# Antibody Fv variants against dCTP deaminase

An arginine on a strand of dCTP deaminase sat among the valines of this site, paired with a heavy-chain glutamate of the starting antibody Fv. All structures and rankings below were computed, and none was tested by experiment.

Target sequence: MILANDELKKLISTGRLKVDPLYPDTIRENGLDLRIGGEYAIYAYEGVVIKPCELESARHLFRVVKADEVVIPPRNFALLTTEEYVKMPDDVVGFANLRSTLARYGLVIPPTIVDAGFEGNITIEVVNETPNTIVLRRGMRFLHLVLAKTEGRAQYSGLYQGQRGVTPPKGLKNEC

Starting Fv: VH: QITLKESGPTLVKPTQTLTLTCTFSGFSFDTPGFEVSWIRQPPGKALEWLASILLKVVKVYNPSLKSRLTVTKDTSKNQVVLTMTNMDPVDTATYYCARVVGGSFVYWGQGTLVTVSS VL: DIQMTQSPSSLSTSVGDRVTITCRASQDIDDYLAWYQQKPGKAPKLLIYDASNLQSGVASRFSGSGSGTDFTFTISSLQPEDVATYFCQQSLYVPSTFGQGTKLEIK

Structure prediction before any mutation:
């Protein structure tokens, strides 16, 4: 069941859901509005061949920057982070959506699930479908997280647990 | 062999606009990971980053100087051009251009001293 | 802006001595830190990138370590040609910022 504002307030007040920082406008009727953090990442290179199966780390492929303006290159993407550090209950999942106004400017995010038991800043891939550079500002609301109860309990134990700031992709060498 | 060279006036009067050109060779705007920066160093003081151009079109400026700085390019001549308005004696410095890799300034021009005085 | 504080501001020591210079960032910069050598009238030369990686063509007596806010640059055995000013630089935050430098001399 999708959680409305009263249930979200209960989860936060009891410490089962943590959102830090928490703003007066974070809790909405049917979810949380999260803000752009101070970090973003863009590819450092063009025209290279990337083979995730051969990488232990993809860190050198990205230019990570902290700034008040977040620059998303034309026909390209950036990894954005949430300002908020979240801790999900082990029986609640999140579905992340881009604010409709940003989507109308031609920005797209892939379908994104925040797993039950996940803890960290959320890294979001924001694709700029336009031929124009799009500049966003640190601290503006960009992500709407719809929360839903799971049947049963789960605990995220994946590669990104406990991440802070923007996290470039991990290498996949061990999975190939 | 990668080289960079700064060119432009060495003496500028207060309030005038400075235009400096960085001419580079051994790489081009199409080189993977292209990033070039302008950095200055006042005599006896720390280096100060001014601006960068990367991904052919992305321009990033030092926020404290952003209203005075413009970076442009001439891809056919392998040039990056810095324009700085309203020069003041405190802007007296050696100006460098440098190729950036991973945020570090790996290849530097020799620098050009620009003196701002009446 | 991120303040980069170097210590000491100057250092005089003997050939063959181990030299240690520290750099402290005013905020966590992970390992986005570089060390440069600059001789009078010359452009800086990159020695260390990503806090600990030796730049190609740089002598193995130079090394770097640290992460977060505290970083150390070391010359294992000082040579006469190492007389210079040394700077740290952070590249995570805009604007990229530099330390004020450490002037290294031989007694």
């Amino acid at each position: 069941m999708i959680l409305a504002n009263d249930e979200l307030k209960k989860l936060i007040s009891t410490g089962r859901l943590k959102v830090d920082p928490l703003y007066p406008d974070t809790i909405r009727e049917n979810g949380l509005d999260l803000r752009i953090g101070g970090e973003y990442a863009i590819y450092a290179y063009e025209g290279v061949v990337i083979k995730p199966c051969e990488l232990e780390s993809a860190r050198h492929l990205f230019r990570v920057v902290k700034a008040d303006e977040v620059v998303i290159p034309p026909r390209n993407f950036a990894l954005l982070t949430t300002e908020e550090y979240v801790k999900m209950p082990d029986d609640v999942v999140g579905f992340a959506n881009l604010r409709s106004t940003l989507a109308r400017y031609g920005l797209v995010i892939p379908p994104t699930i925040v797993d039950a038991g996940f803890e960290g800043n959320i890294t979001i891939e924001v694709v700029n479908e336009t031929p124009n550079t799009i500049v966003l500002r640190r601290g503006m609301r960009f992500l709407h997280l719809v929360l839903a109860k799971t049947e049963g309990r789960a605990q995220y134990s994946g590669l990104y647990q406990g991440q802070r700031g923007v996290t470039p992709p991990k290498g996949l060498k061990n999975e190939c | 062999q990668i080289t960079l060279k700064e060119s432009g006036p060495t003496l500028v009067k207060p309030t005038q606009t400075l235009t400096l050109t960085c001419t580079f060779s051994g790489f081009s705007f199409d080189t993977p990971g292209f990033e070039v920066s302008w950095i200055r160093q006042p005599p006896g003081k720390a280096l100060e980053w001014l601006a960068s151009i990367l991904l052919k079109v992305v321009k990033v400026y030092n926020p404290s100087l952003k209203s005075r700085l413009t970076v442009t390019k001439d891809t056919s001549k392998n040039q990056v051009v810095l324009t700085m308005t309203n020069m003041d004696p405190v802007d007296t410095a050696t100006y460098y251009c440098a190729r950036v890799v991973g945020g570090s300034f790996v290849y530097w021009g020799q620098g050009t001293l620009v003196t701002v005085s009446s | 802006d991120i303040q980069m504080t170097q210590s000491p501001s100057s250092l005089s020591t003997s050939v063959g001595d181990r030299v240690t210079i520290t750099c402290r960032a005013s905020q966590d910069i992970d390992d986005y830190l570089a060390w440069y050598q600059q001789k009078p009238g010359k452009a800086p030369k990159l020695l260390i990138y990503d806090a600990s990686n030796l730049q190609s063509g740089v002598a193995s007596r130079f090394s770097g370590s640290g992460s977060g806010t505290d970083f150390t640059f070391t010359i294992s055995s000082l040579q006469p040609e190492d007389v210079a000013t040394y700077f740290c630089q952070q590249s995570l935050y805009v604007p990229s910022t530099f330390g004020q430098g450490t002037k290294l001399e031989i007694k």

Binder residues carry H: or L: for the heavy or light chain, and target residues have no prefix. Numbering is sequential along each chain and follows no antibody scheme. Each candidate was compared with the parent sequence, meaning the best design up to that point.

## CDR-H1 and CDR-L3 along the Arg63 strand

H:Glu35Gln neutralized the CDR-H1 glutamate that formed a salt bridge with that arginine, Arg63. The candidate ranked lower. It could not be placed reliably on the target, but glutamine is close to glutamate in size, which pointed to the missing charge.

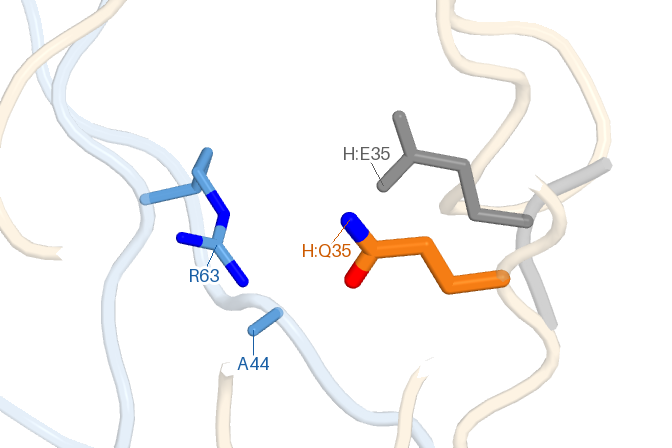
H:Glu35Gln beside Ala44 and Arg63, with the old side chain in gray, the new one in orange and target residues in blue. Only one of the repeated predictions is pictured each time, with dashes for its possible hydrogen bonds; the text counts only contacts that most of the models share.

H:Gly33Gln added a side chain where CDR-H1 grazed Ala44, Tyr45 and Glu46. The ranking hardly moved, and the parent sequence stayed. Glutamine only brushed Tyr45 and Glu46, apparently adding little.

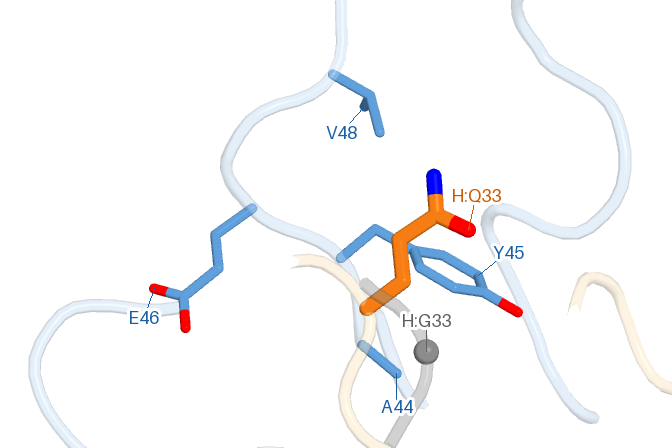
H:Gly33Gln with target residues Ala44, Tyr45, Glu46 and Val48.

In CDR-L3, L:Val94Glu replaced a valine resting against Val65. This candidate ranked about level and was not kept. Glutamate still lay against Val65, so its methylene groups may have stood in for the valine.

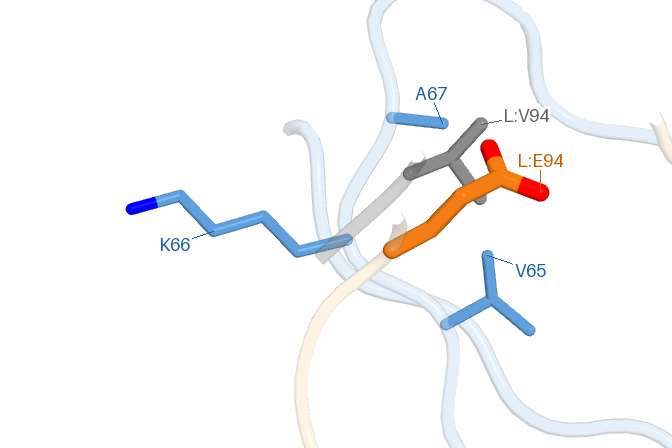
L:Val94Glu with target residues Val65, Lys66 and Ala67.

## The heavy-chain loops

H:Gly102Lys changed a CDR-H3 glycine that had no consistent contact with the target. It ranked higher and became the parent sequence. Lysine leaned on Tyr45 and hydrogen-bonded to the backbone of His60, probably helping by reaching surface that glycine could not.

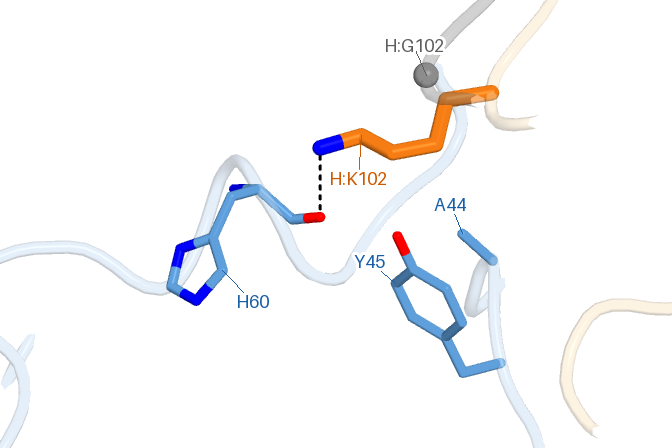
H:Gly102Lys with target residues Ala44, Tyr45 and His60.

H:Val58Asn put a polar amide in CDR-H2, where valine had packed against Pro73. The candidate ranked far lower and yielded no dependable pose. A plausible reason was that a proline ring offers an amide no hydrogen bonds to replace those it makes with water.

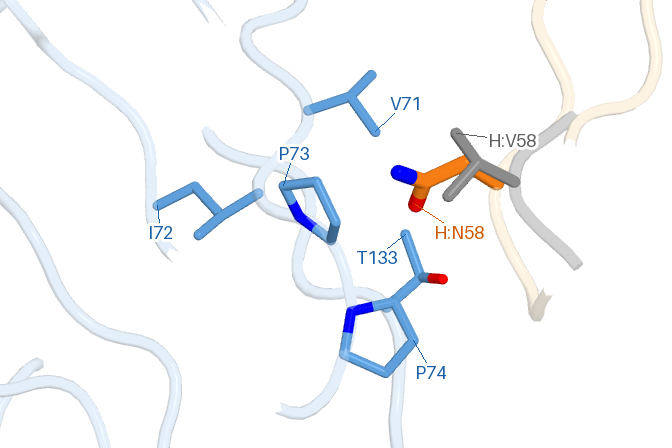
H:Val58Asn laid onto the parent's pose, with target residues Val71, Ile72, Pro73, Pro74 and Thr133.

H:Glu35Arg reversed the charge of the residue paired with Arg63. The ranking fell steeply. The binder's placement was uncertain, though repulsion between the two arginines and the added bulk were likely causes.

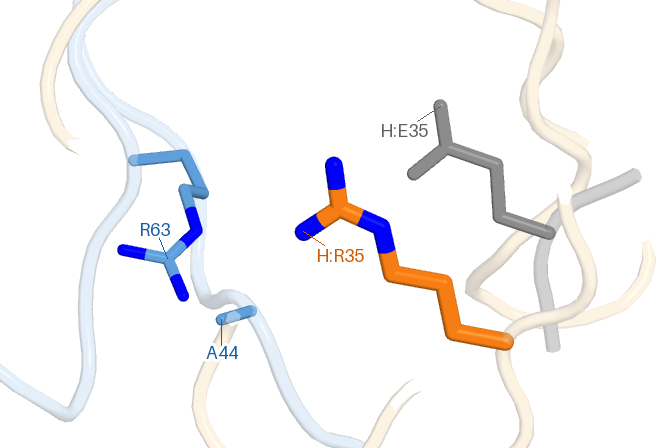
H:Glu35Arg with target residues Ala44 and Arg63.

## CDR-L3 and the surface from Ile42 to Glu46

L:Ser91Thr added a methyl group to a CDR-L3 serine in marginal contact with Val64. This candidate ranked higher, and the mutation joined H:Gly102Lys in the parent sequence. The backbone of L:Thr91 hydrogen-bonded to Arg63, and the heavy-chain contacts shifted too. H:Leu54 met Arg63, H:Val60 met Val65, and H:Val57 moved from Pro74 to Pro73, while H:Val58 left Pro73 and the framework residue H:Lys66 lost its salt bridge with Glu69. The gain may therefore have come from a reseating of the whole Fv.

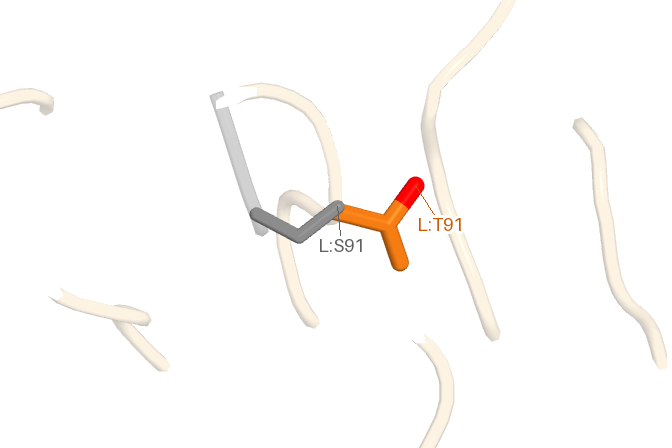
L:Ser91Thr, with the earlier binder laid onto the new pose and no target residue near enough to draw.

H:Leu55Phe enlarged a CDR-H2 leucine that by then rested on Ile42. It ranked far below the parent sequence. The ring touched Ile42, Tyr43 and Ala44, but H:Val57 lost Pro73, suggesting that the larger side chain was accommodated at the expense of the loop's fit.

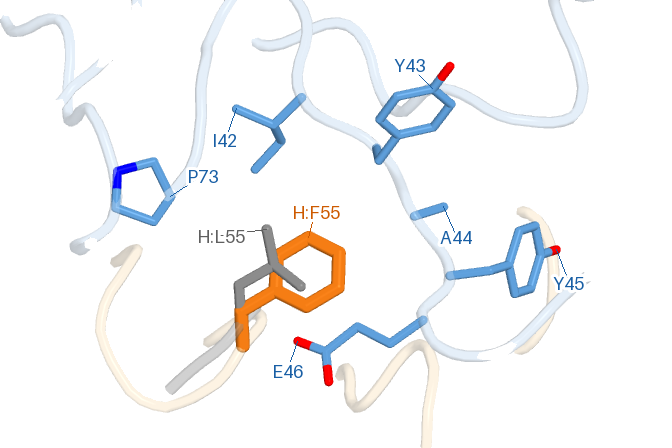
H:Leu55Phe with the target stretch from Ile42 to Glu46, and Pro73.

H:Lys102Leu removed the charge from a side chain that only skimmed Tyr45 in this parent sequence. The result was roughly a tie, and lysine stayed. Leucine packed against Tyr45 and His60, so reaching this surface seemed to matter more than carrying a positive charge.

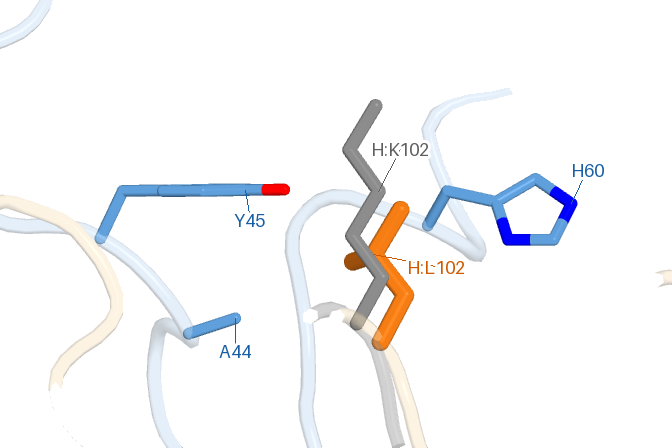
H:Lys102Leu with target residues Ala44, Tyr45 and His60.

L:Tyr93Asp exchanged a CDR-L3 ring lying across Val64 and Lys66 for a short acid. A large drop in rank followed. No trustworthy pose emerged, but aspartate was probably too short to replace the ring's packing, even with a lysine nearby.

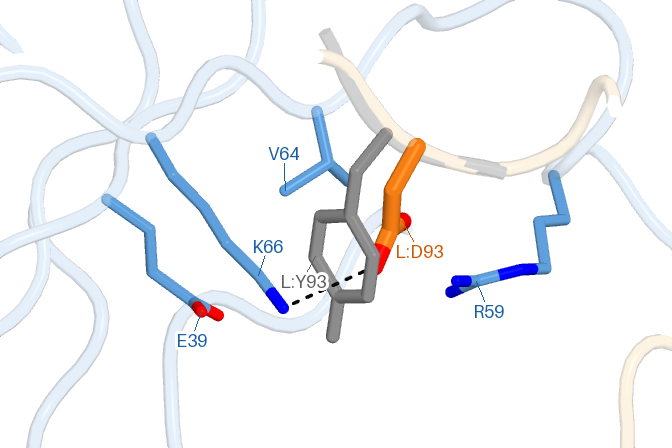
L:Tyr93Asp with target residues Glu39, Arg59, Val64 and Lys66.

H:Leu55His placed a polar ring where leucine met Ile42. The candidate ranked lower. Histidine packed against Ile42 and Glu46 and hydrogen-bonded to both Glu46 and the Tyr43 backbone. As with phenylalanine, extra contacts brought no benefit, which suggested that a branched aliphatic shape suited this spot better than a flat ring.

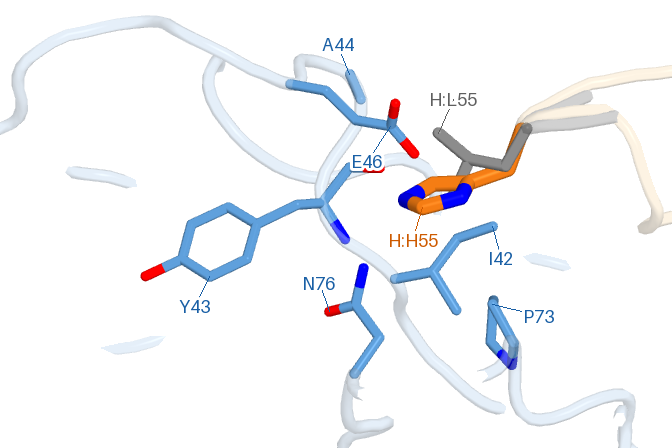
H:Leu55His with target residues Ile42, Tyr43, Ala44, Glu46, Pro73 and Asn76.

## Around Arg63 to Lys66

L:Val94Gln altered a valine that packed against Val65 and now also made backbone-to-backbone hydrogen bonds with Val64 and Lys66. It ranked below the parent sequence. The backbone bonds survived, but the Val65 contact did not. Glutamate had preserved that contact in an earlier parent, so lost packing was a likelier cause than polarity alone.

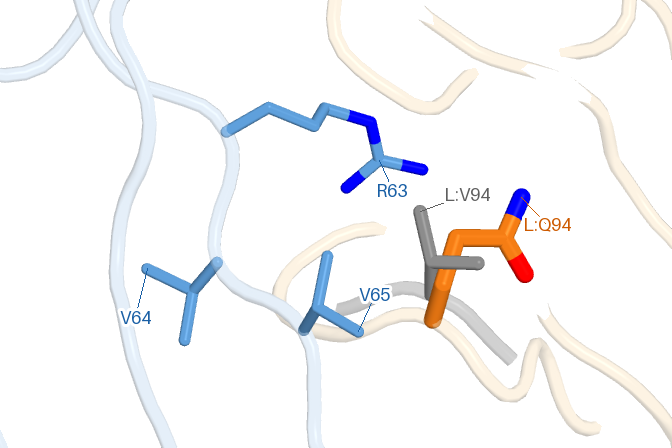
L:Val94Gln with target residues Arg63, Val64 and Val65.

H:Phe34Tyr added a hydroxyl to a CDR-H1 ring with no stable target contact. The ranking went down. Tyrosine merely grazed Ala44, and the contacts did not explain the loss.

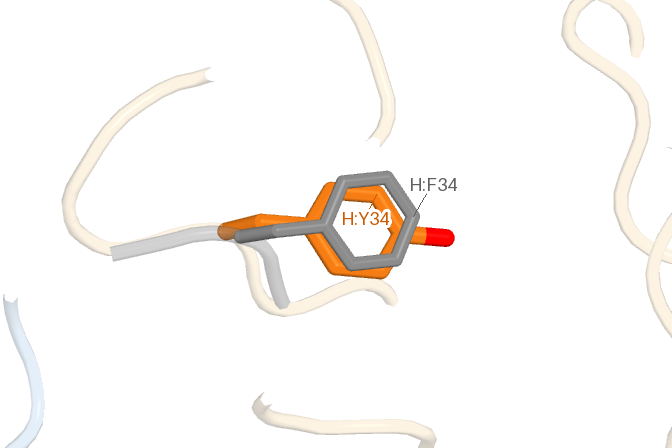
H:Phe34Tyr, with no target residue near enough to draw.

H:Glu35Asn made the salt-bridge partner of Arg63 both neutral and shorter. This candidate ranked far lower. Like the other replacements here, it gave no reliable pose, consistent with a need for negative charge within reach of Arg63.

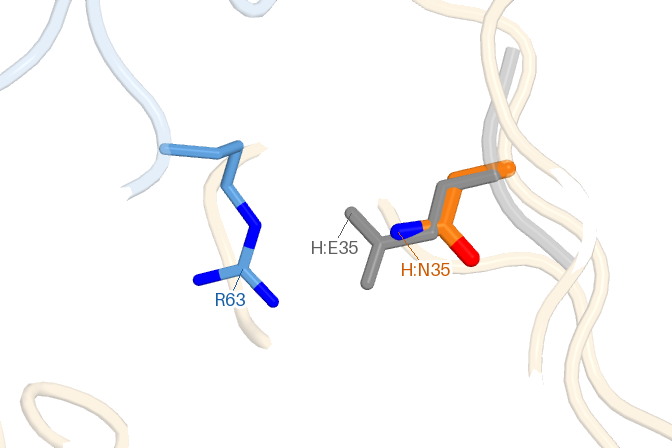
H:Glu35Asn laid onto the parent's pose, with target residue Arg63.

L:Tyr93Glu substituted the longer of the two acids for the ring on Val64 and Lys66. The rank was essentially unchanged, and tyrosine was retained. Glutamate kept both packing contacts and added a salt bridge with Lys66, so its extra methylene probably supplied the reach that aspartate lacked.

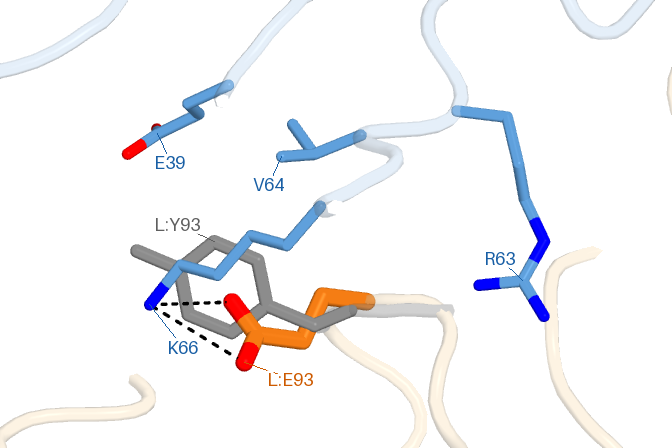
L:Tyr93Glu with target residues Glu39, Arg63, Val64 and Lys66.

L:Pro95Asn replaced a CDR-L3 proline that sat against Lys66. The candidate ranked higher and was adopted. Asparagine kept that packing and hydrogen-bonded to the Lys66 backbone, while L:Val94 lost its own backbone bond to Lys66. Elsewhere, L:Asp50 took over from L:Asp30 in a salt bridge with Arg59, L:Tyr93 hydrogen-bonded to Glu39, and H:Lys102 settled against His60. The new local bond, the wider adjustment or both may have produced the gain.

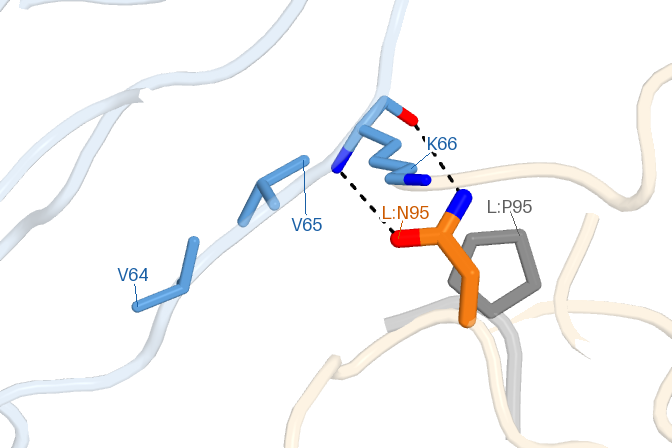
L:Pro95Asn with target residues Val64, Val65 and Lys66.

## The whole interface

The best design was H:Gly102Lys + L:Ser91Thr + L:Pro95Asn. It ranked far higher than the start, and its interface was predicted with confidence.

Its sequence: VH: QITLKESGPTLVKPTQTLTLTCTFSGFSFDTPGFEVSWIRQPPGKALEWLASILLKVVKVYNPSLKSRLTVTKDTSKNQVVLTMTNMDPVDTATYYCARVVKGSFVYWGQGTLVTVSS VL: DIQMTQSPSSLSTSVGDRVTITCRASQDIDDYLAWYQQKPGKAPKLLIYDASNLQSGVASRFSGSGSGTDFTFTISSLQPEDVATYFCQQTLYVNSTFGQGTKLEIK

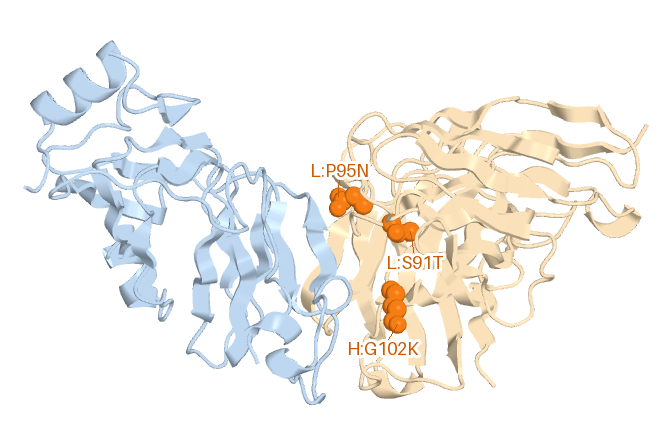
The whole final complex, with the target in pale blue, the binder in pale orange and the side chains that differ from the start as orange spheres.

On the heavy chain, the predictions favored glutamate at H:35 opposite Arg63, together with an aliphatic CDR-H2. In the best design, H:Leu54, H:Leu55 and H:Val58 gathered around Ile42, with H:Val58 also on Val71, H:Val57 on Pro73 and H:Val60 on Val65. At H:102, a side chain able to reach Tyr45 or His60 was preferred, and lysine and leucine served about equally.

On the light chain, the predictions favored a CDR-L3 hydrogen-bonded along the strand from Arg63 to Lys66, with threonine at L:91 and asparagine at L:95. L:93 did best with enough length to cover Val64 and Lys66, as tyrosine or glutamate, and L:94 with a side chain that stayed against Val65. L:Asp31, L:Tyr32 and L:Asp50 engaged Arg59, although no mutation tested them.

The changes to avoid, by the same predictions, were an amide or arginine at H:35, rings at H:55, asparagine at H:58, tyrosine at H:34, aspartate at L:93 and glutamine at L:94. Matching charge, reach and shape was a better guide to rank than simply adding contacts.